# Tuning a nanobody against an Lrp/AsnC family regulator

The target is a leucine-responsive transcriptional regulator of the Lrp/AsnC family, from Gammaproteobacteria. The site spans two helical stretches and their adjoining loops, one offering lysines and small alanines, the other a row of glutamates.

Target sequence: MKRSIKLDRLNRRILTFLQNNARISNIDLANDVGLSPSACLQRTKALEEAGYIHSYLTVVNLNKICENVTAYLDITMNHHEQPTLRRFEKAVKAYGNIVDCMRMSGGSDYMAFCVCSSVAELNELCEELLGQDLGIQRIDTRIVMDTPKWMGGYPLDDLRWRDGGDEEE

Starting nanobody (VHH): QLQLVETGGGLVKPGGSLRLSCVVSGFTLKFFVNAWVRQAPGKELEWVSSIIAKTGNTYYEDSVKGRFTISTDNAKNTLYLQMSSLKPEDTAVYYCARGPRPRGGFEYWGQGTQVTVSS

The predicted pose of the binder on its target:
Amino acid sequence: MKRSIKLDRLNRRILTFLQNNARISNIDLANDVGLSPSACLQRTKALEEAGYIHSYLTVVNLNKICENVTAYLDITMNHHEQPTLRRFEKAVKAYGNIVDCMRMSGGSDYMAFCVCSSVAELNELCEELLGQDLGIQRIDTRIVMDTPKWMGGYPLDDLRWRDGGDEEE
Amino acid sequence: QLQLVETGGGLVKPGGSLRLSCVVSGFTLKFFVNAWVRQAPGKELEWVSSIIAKTGNTYYEDSVKGRFTISTDNAKNTLYLQMSSLKPEDTAVYYCARGPRPRGGFEYWGQGTQVTVSS
């Protein structure tokens, strides 16, 4: 069980600065937050170990480096029983070409984001998923034509933090 | 349903060779990273080697580089680990695994095969 960490003002600033620049040095982060380098490192490692930082990720511009097709798959399941959903989700986690997968409300059950080298490869991936015993009824494929806005981080300053009411508000 | 079955383990003298096989039941190897991971008695799991079937790119843990070779036979849907110059330190249960990335996050595992290197 991961421990709970108080999200005091200093921890909130650490998370915010790291989201804005994941390559920030510990010395610069410490200066920006108002901590010694050792205290900043301790707090940052604690946040990492407790799971408050999910991951560090560089978003590569695929169009500059490779031929690629990116697509969203809208996935409808035949059955919504937990064993079937767990089998599906386990399988999805094993595919490197499926870089994101979310359980959805509404008309479809999952939306997955896929990266392939060609439309032919995307079709092969979908056929493989449908050919397995994963409980999939239908996959509706939506190829991405353009990305006018990239994920730039969550609007942390606009959200209500847990534990955030005892220092600045 | 996906199954991973390892064979080829056994007892071998130091300096000897073994070839491990892992037969994979399911669709193509293409969309997965295929790996060997080992566990010595009383030790944690240690990643050994991975191959990306689509590109043929291979990865090895430093202590096995030059001695072990990972490969696939796509027609037989089989993953191999050719082990040469075996040392007592290589004694472990060897598992085949598959997942999305070369060094971790493996979602499917075999039952393992015992490799023992001793005089």
């Amino acid at each position: 069980m991961k421990r709970s960490i108080k999200l005091d003002r200093l921890n909130r600033r650490i998370l915010t600065f790291l989201q804005n620049n994941a390559r920030i040095s510990n010395i610069d982060l410490a200066n920006d937050v108002g901590l010694s380098p050792s205290a900043c490192l301790q707090r940052t490692k604690a946040l990492e170990e407790a799971g408050y930082i999910h991951s560090y990720l560089t978003v590569v511009n695929l169009n500059k480096i490779c031929e690629n097709v990116t697509a969203y798959l809208d996935i409808t399941m035949n059955h919504h029983e937990q064993p079937t959903l767990r089998r599906f989700e386990k399988a999805v986690k094993a595919y490197g070409n499926i870089v994101d997968c979310m359980r959805m409300s509404g008309g479809s059950d999952y939306m997955a984001f896929c990266v392939c080298s060609s439309v032919a490869e995307l079709n092969e991936l979908c056929e493989e998923l449908l050919g397995q015993d994963l409980g999939i009824q239908r996959i509706d494929t939506r190829i991405v034509m353009d990305t006018p806005k990239w994920m730039g981080g969550y609007p942390l300053d606009d959200l209500r933090w847990r534990d955030g009411g005892d220092e600045e508000e | 349903q996906l199954q991973l079955v390892e064979t080829g383990g056994g007892l071998v003298k130091p300096g000897g060779s073994l070839r491990l096989s892992c037969v994979v039941s399911g669709f193509t190897l293409k969309f997965f990273v295929n790996a060997w991971v080992r566990q010595a008695p009383g030790k944690e799991l240690e990643w050994v080697s991975s191959i990306i079937a689509k590109t043929g790119n291979t990865y090895y843990e430093d202590s096995v580089k030059g001695r072990f070779t990972i490969s696939t036979d796509n027609a037989k849907n089989t993953l191999y680990l050719q082990m040469s110059s075996l040392k007592p330190e290589d004694t472990a249960v060897y598992y085949c695994a598959r997942g999305p990335r070369p060094r971790g996050g493996f979602e499917y595992w075999g039952q393992g095969t015992q490799v023992t290197v001793s005089s």

Numbering runs sequentially along each chain, without an antibody scheme. The binder's CDR3 loop lies against target residues K90 to A94, CDR1 reaches from A94 and Y95 across to the stretch from E121 to Q132, and CDR2 meets E121.

All structures and binding changes here are computed predictions, unconfirmed by measurement. Each design is compared with the baseline, the best design so far, and every mutation is in the binder.

## P100->D

In CDR3, P100 rests against the target's A94. Is predicted binding lower or higher after P100->D?

Lower, so proline stays. D100 still touches A94, and binder residues T28 and R101 gain backbone hydrogen bonds. However, F27, F31 and E107 lose their respective contacts with the target's Q132, E121 and K90. Replacing a rigid proline may shift how the whole binder sits.

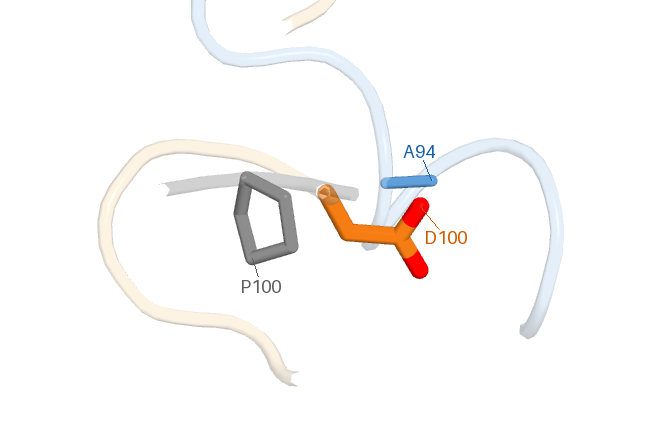
P100->D beside target A94, with the old binder laid onto the new pose (old side chain gray, new one orange, target residues blue). These views use one predicted model apiece and draw its polar contacts as dashes; the text follows the consensus of the predictions, so the two can differ.

## F32->Y and K54->V

F32 in CDR1 touches the target's A94 and Y95, while K54 in CDR2 forms a salt bridge with its E121. How do F32->Y and K54->V change affinity?

They are predicted to lower it sharply, and neither is kept. No reliable complex emerges. Burying a hydroxyl or losing the salt bridge could be responsible, but the pair cannot be separated.

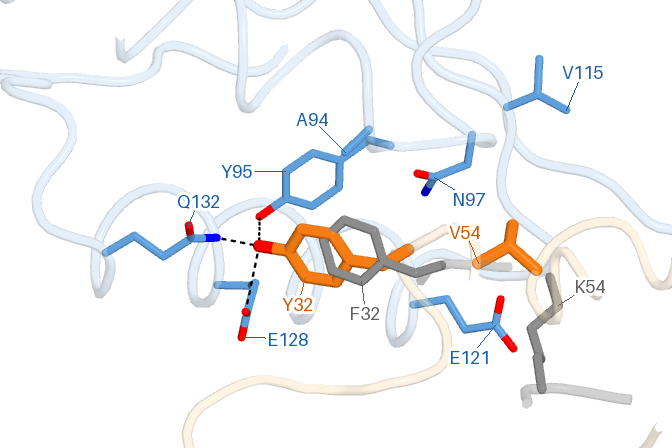
F32->Y and K54->V, with target residues including A94, Y95 and E121.

## Y108->M

Y108 in CDR3 lies across the target's K90, A91 and A94 and hydrogen-bonds to the backbone of A91. Suppose we introduce Y108->M: what happens to binding?

Predicted binding drops steeply, so tyrosine stays. The binder can no longer be placed with confidence, plausibly because methionine offers neither a flat ring to cover the helix nor a hydroxyl to bond with it.

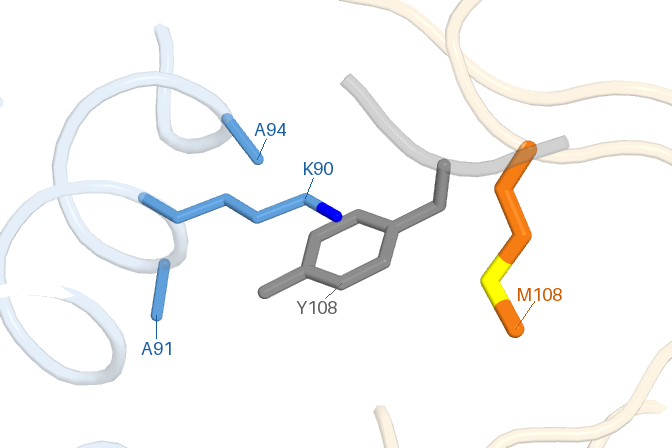
Y108->M beside target K90, A91 and A94.

## F31->N

F31 in CDR1 nestles among the target's Y95, E121, E124, L125 and E128. Is modelled binding weaker or stronger after F31->N?

Much weaker, and the mutation is dropped. The new contacts are uncertain, but a small, polar asparagine probably cannot fill a hollow lined by tyrosine, leucine and the carbon stems of glutamates.

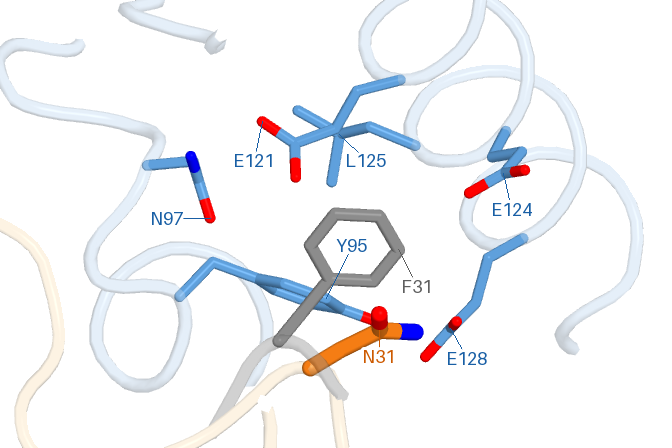
F31->N laid onto the earlier design's pose, near target Y95, E124, L125 and E128.

## F27->K and K54->Y

F27 in CDR1 leans on the target's Q132, and the binder's K54 pairs with target E121. What do F27->K and K54->Y do to affinity?

They are predicted to raise it, and both enter the baseline. K27 hydrogen-bonds to the backbone of target G131, while Y54 rests on E121 and hydrogen-bonds to E124. CDR1 also resettles: L29 meets the target's E128 and Q132, and the backbone of K30 takes over from T28 in bonding to E128. The gain may reflect this closer fit, though neither mutation can claim it alone.

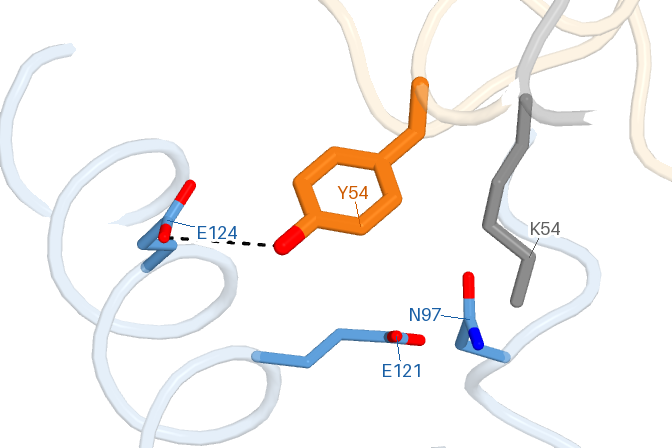
K54->Y beside target N97, E121 and E124.

## L29->G and E107->D

L29 now touches the target's E128 and Q132. E107 in CDR3 lies against target K93 and A94, and its backbone hydrogen-bonds to K90. If we introduce L29->G and E107->D, what happens to binding?

It is expected to fall heavily, so the baseline stands. No trustworthy arrangement is found. Both mutations shorten side chains, and either could take away useful packing.

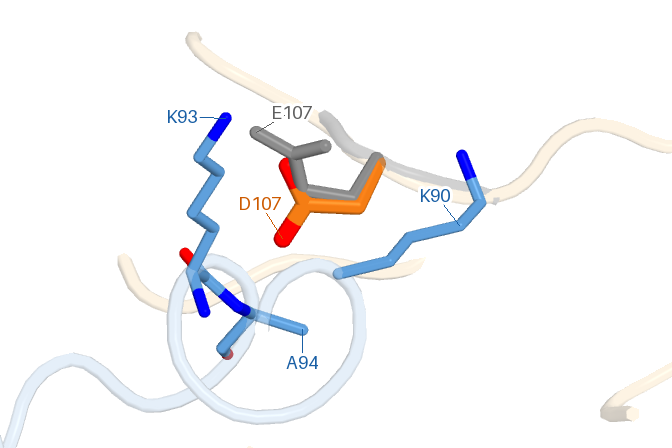
E107->D laid onto the earlier design's pose, beside target K90, K93 and A94.

## Y54->K and E107->D

Y54 contacts the target's E121 and E124, and E107 contacts its K90, K93 and A94. Is predicted binding lower or higher after Y54->K and E107->D?

Far lower, and both are discarded. K54 forms salt bridges with both glutamates, while D107 keeps touching K93 and A94 but loses the bond to K90. These contacts do not readily explain so large a drop, and they show that added salt bridges are no guarantee of a better design.

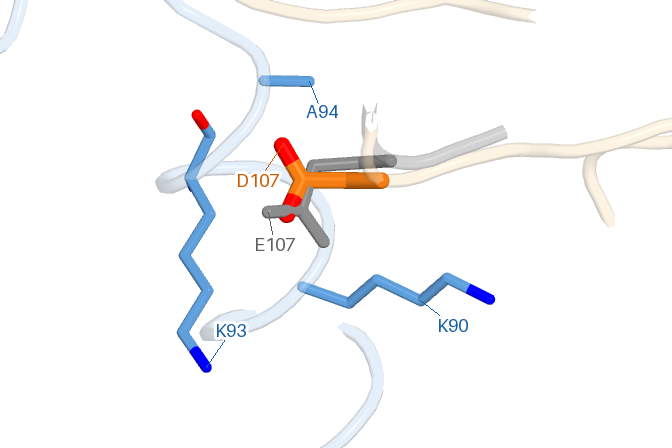
E107->D beside target K90, K93 and A94.

## E107->Q and Y108->W

Together, E107 and Y108 cover the target's K90, K93 and A94, with the tyrosine bonding to the backbone of A91. How do E107->Q and Y108->W change affinity?

The prediction is a large loss, with no dependable structure, and neither carries forward. Tryptophan may be unable to reproduce the tyrosine's hydrogen bond, or removing a negative charge near the lysines may hurt.

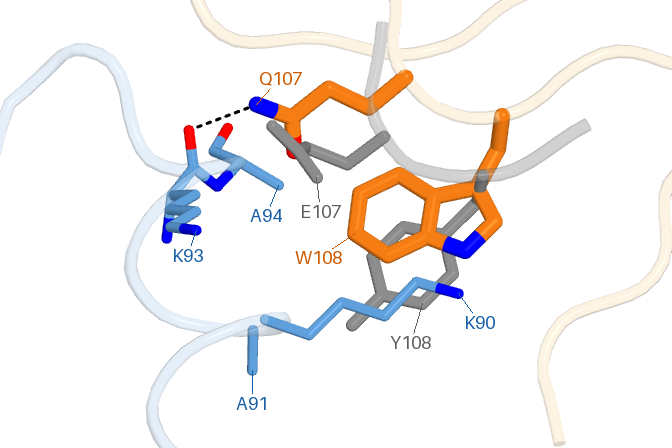
E107->Q and Y108->W beside target K90, A91, K93 and A94.

## P100->L

In the current baseline, P100 touches both A94 and Y95 of the target. Say we make P100->L: what happens to binding?

Computed binding decreases greatly, and proline remains. The binder's position becomes uncertain. Leucine is also nonpolar, which suggests that proline contributes through its compact shape or its restraint on the loop.

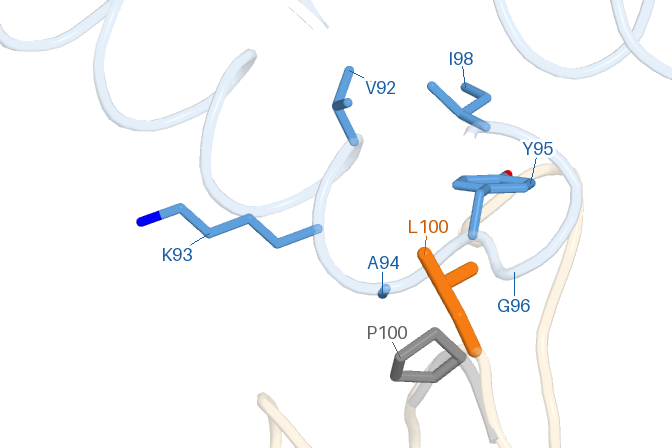
P100->L laid onto the earlier design's pose, near target K93, A94, Y95 and G96.

## E107->W

The binder's E107 sits by target K90, K93 and A94. Does predicted binding go down or up with E107->W?

Far down, so glutamate is retained. There is no convincing complex to inspect, but tryptophan's bulky double ring may be hard to fit against this helix.

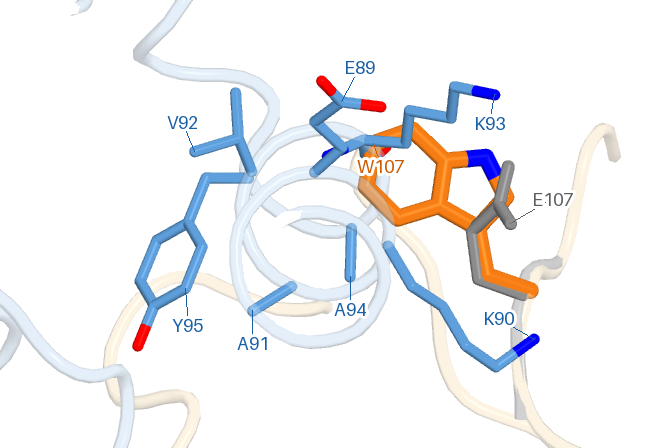
E107->W laid onto the earlier design's pose, along target E89 to Y95.

## Y54->N and G99->Q

Y54 engages the target's E121 and E124, whereas G99 in CDR3 only grazes its A94. How does affinity respond to Y54->N and G99->Q?

It is predicted to drop sharply, leaving the baseline unchanged. The binding geometry is unresolved. Asparagine gives up the ring that rests on E121, and glutamine adds a side chain where there may be no room, so either could be at fault.

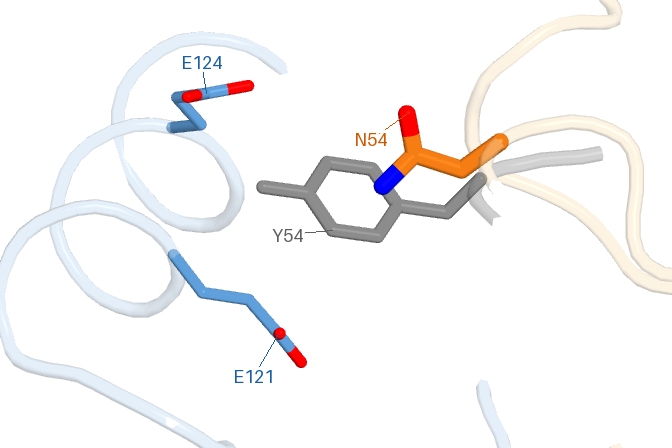
Y54->N laid onto the earlier design's pose, beside target E121 and E124.

## L29->R and F31->K

L29 lies on the target's E128 and Q132, and F31 fills the space between its Y95, L125 and the glutamates. Suppose we introduce L29->R and F31->K: what becomes of binding?

Modelled binding is much weaker, with no clear placement, and both are set aside. Positive charges look like natural partners for an acidic helix, but here they apparently cannot make up for the lost nonpolar packing.

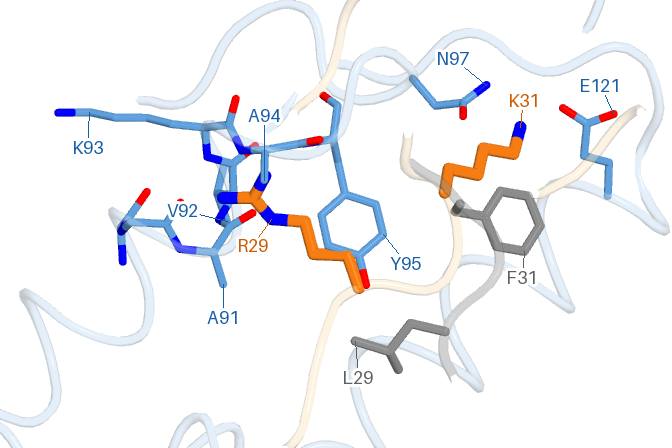
L29->R and F31->K laid onto the earlier design's pose, with target residues including A94, Y95 and E121.

## F32->M

In this baseline, F32 only brushes the target's A94 and E128. Is predicted binding lower or higher after F32->M?

Higher, and this design becomes the baseline. M32 settles against target A94 and Y95, although the binder's Y54 loses its hydrogen bond to E124. A flexible methionine probably follows this surface better than a rigid ring does.

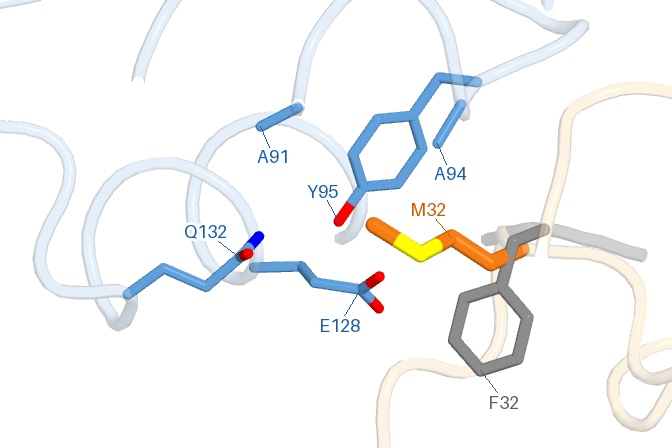
F32->M with target A91, A94, Y95, E128 and Q132.

## E107->Y

E107 still rests on the target's K93 and A94, with a backbone bond to K90. How does E107->Y change affinity?

It is predicted to leave it about the same, so the baseline keeps glutamate. Y107 loses the K90 bond but preserves the packing, suggesting that neither that bond nor the negative charge is essential. A single ring may fit where tryptophan does not, though the two are tested on different baselines.

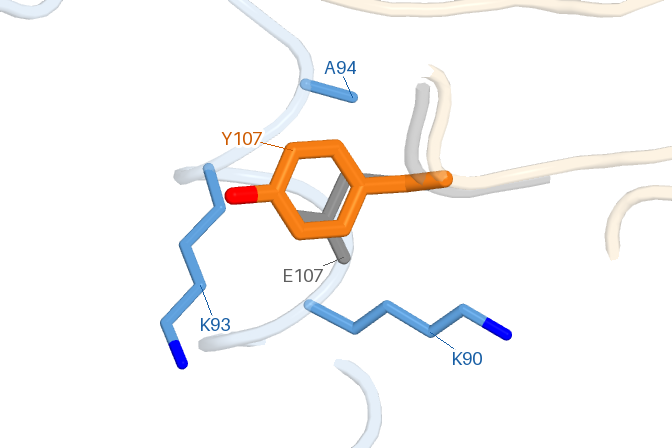
E107->Y beside target K90, K93 and A94.

## F31->Y

F31 remains surrounded by the target's Y95, E121, E124, L125 and E128. If we add a hydroxyl with F31->Y, what happens to binding?

Predicted binding falls a long way, and phenylalanine stays. No credible complex is obtained. The hollow may be too snug for the extra oxygen, or may bury it without a suitable partner.

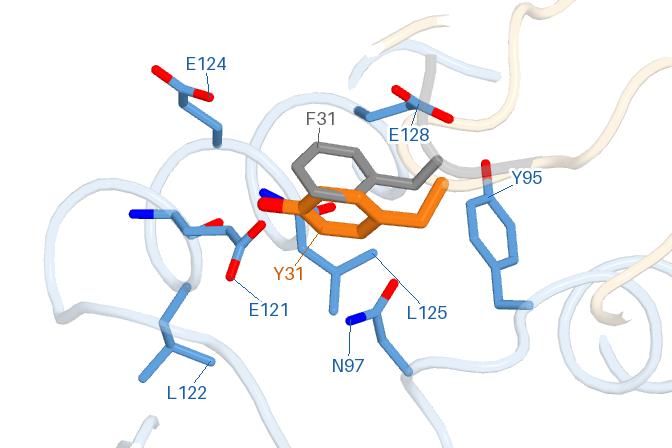
F31->Y laid onto the earlier design's pose, near target Y95, E121, L122 and L125.

## P100->Q

P100 sits against the target's A94 and Y95. Is computed binding weaker or stronger after P100->Q?

Weaker, so proline is kept. Q100 retains both contacts and adds hydrogen bonds to the backbones of target K93 and A94, so contacts alone do not explain the loss. As with aspartate and leucine, the likely cost is giving up proline's control of the loop's shape.

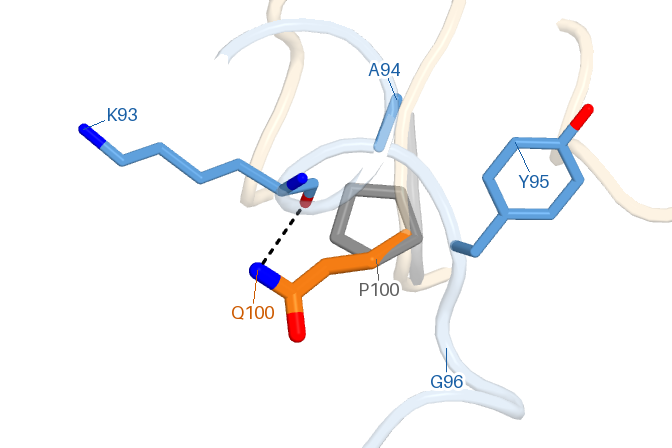
P100->Q beside target K93, A94, Y95 and G96.

## The resulting design

The best design carries F27->K, K54->Y and F32->M. It is predicted to bind far better than the start, with moderate confidence in the modelled interface.

Final sequence: QLQLVETGGGLVKPGGSLRLSCVVSGKTLKFMVNAWVRQAPGKELEWVSSIIAYTGNTYYEDSVKGRFTISTDNAKNTLYLQMSSLKPEDTAVYYCARGPRPRGGFEYWGQGTQVTVSS

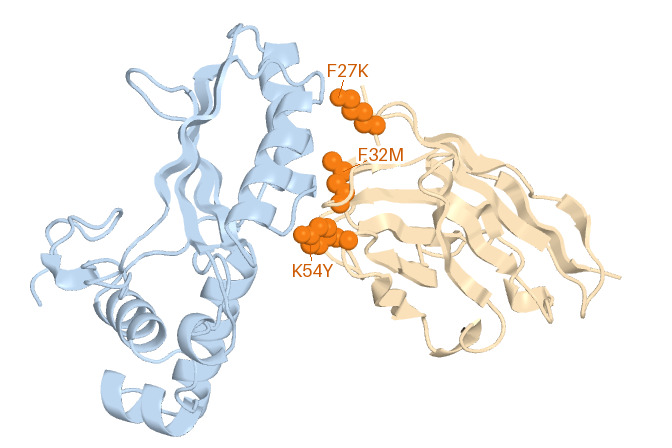
The whole final complex, with the target pale blue, the binder pale orange and the side chains changed from the start as orange spheres.

## What this target wants from a binder

The predictions favor close packing around the target's A94 and Y95 and along its acidic helix. The clearest anchor is the binder's F31, which needs a plain nonpolar ring: both asparagine and tyrosine fare far worse. Beside it, flexible M32 is the only improvement traced to a single mutation. L29 covers target E128 and Q132, and K30 supplies a salt bridge to E124.

In CDR3, the predictions favor proline at 100 and tyrosine at 108, whose ring lies on the helix while it bonds to the backbone of target A91. Position 107 accepts glutamate or tyrosine against K93 and A94. Tryptophan does poorly there, and aspartate and glutamine appear only in unsuccessful pairs.

K27 and Y54 are favored together. In the final model, Y54 still rests on target E121, while K27 is no longer among the main contacts.

The changes to avoid, on these predictions, are making position 31 polar, replacing P100 or Y108, and trading a well-fitted side chain for the promise of another salt bridge or hydrogen bond.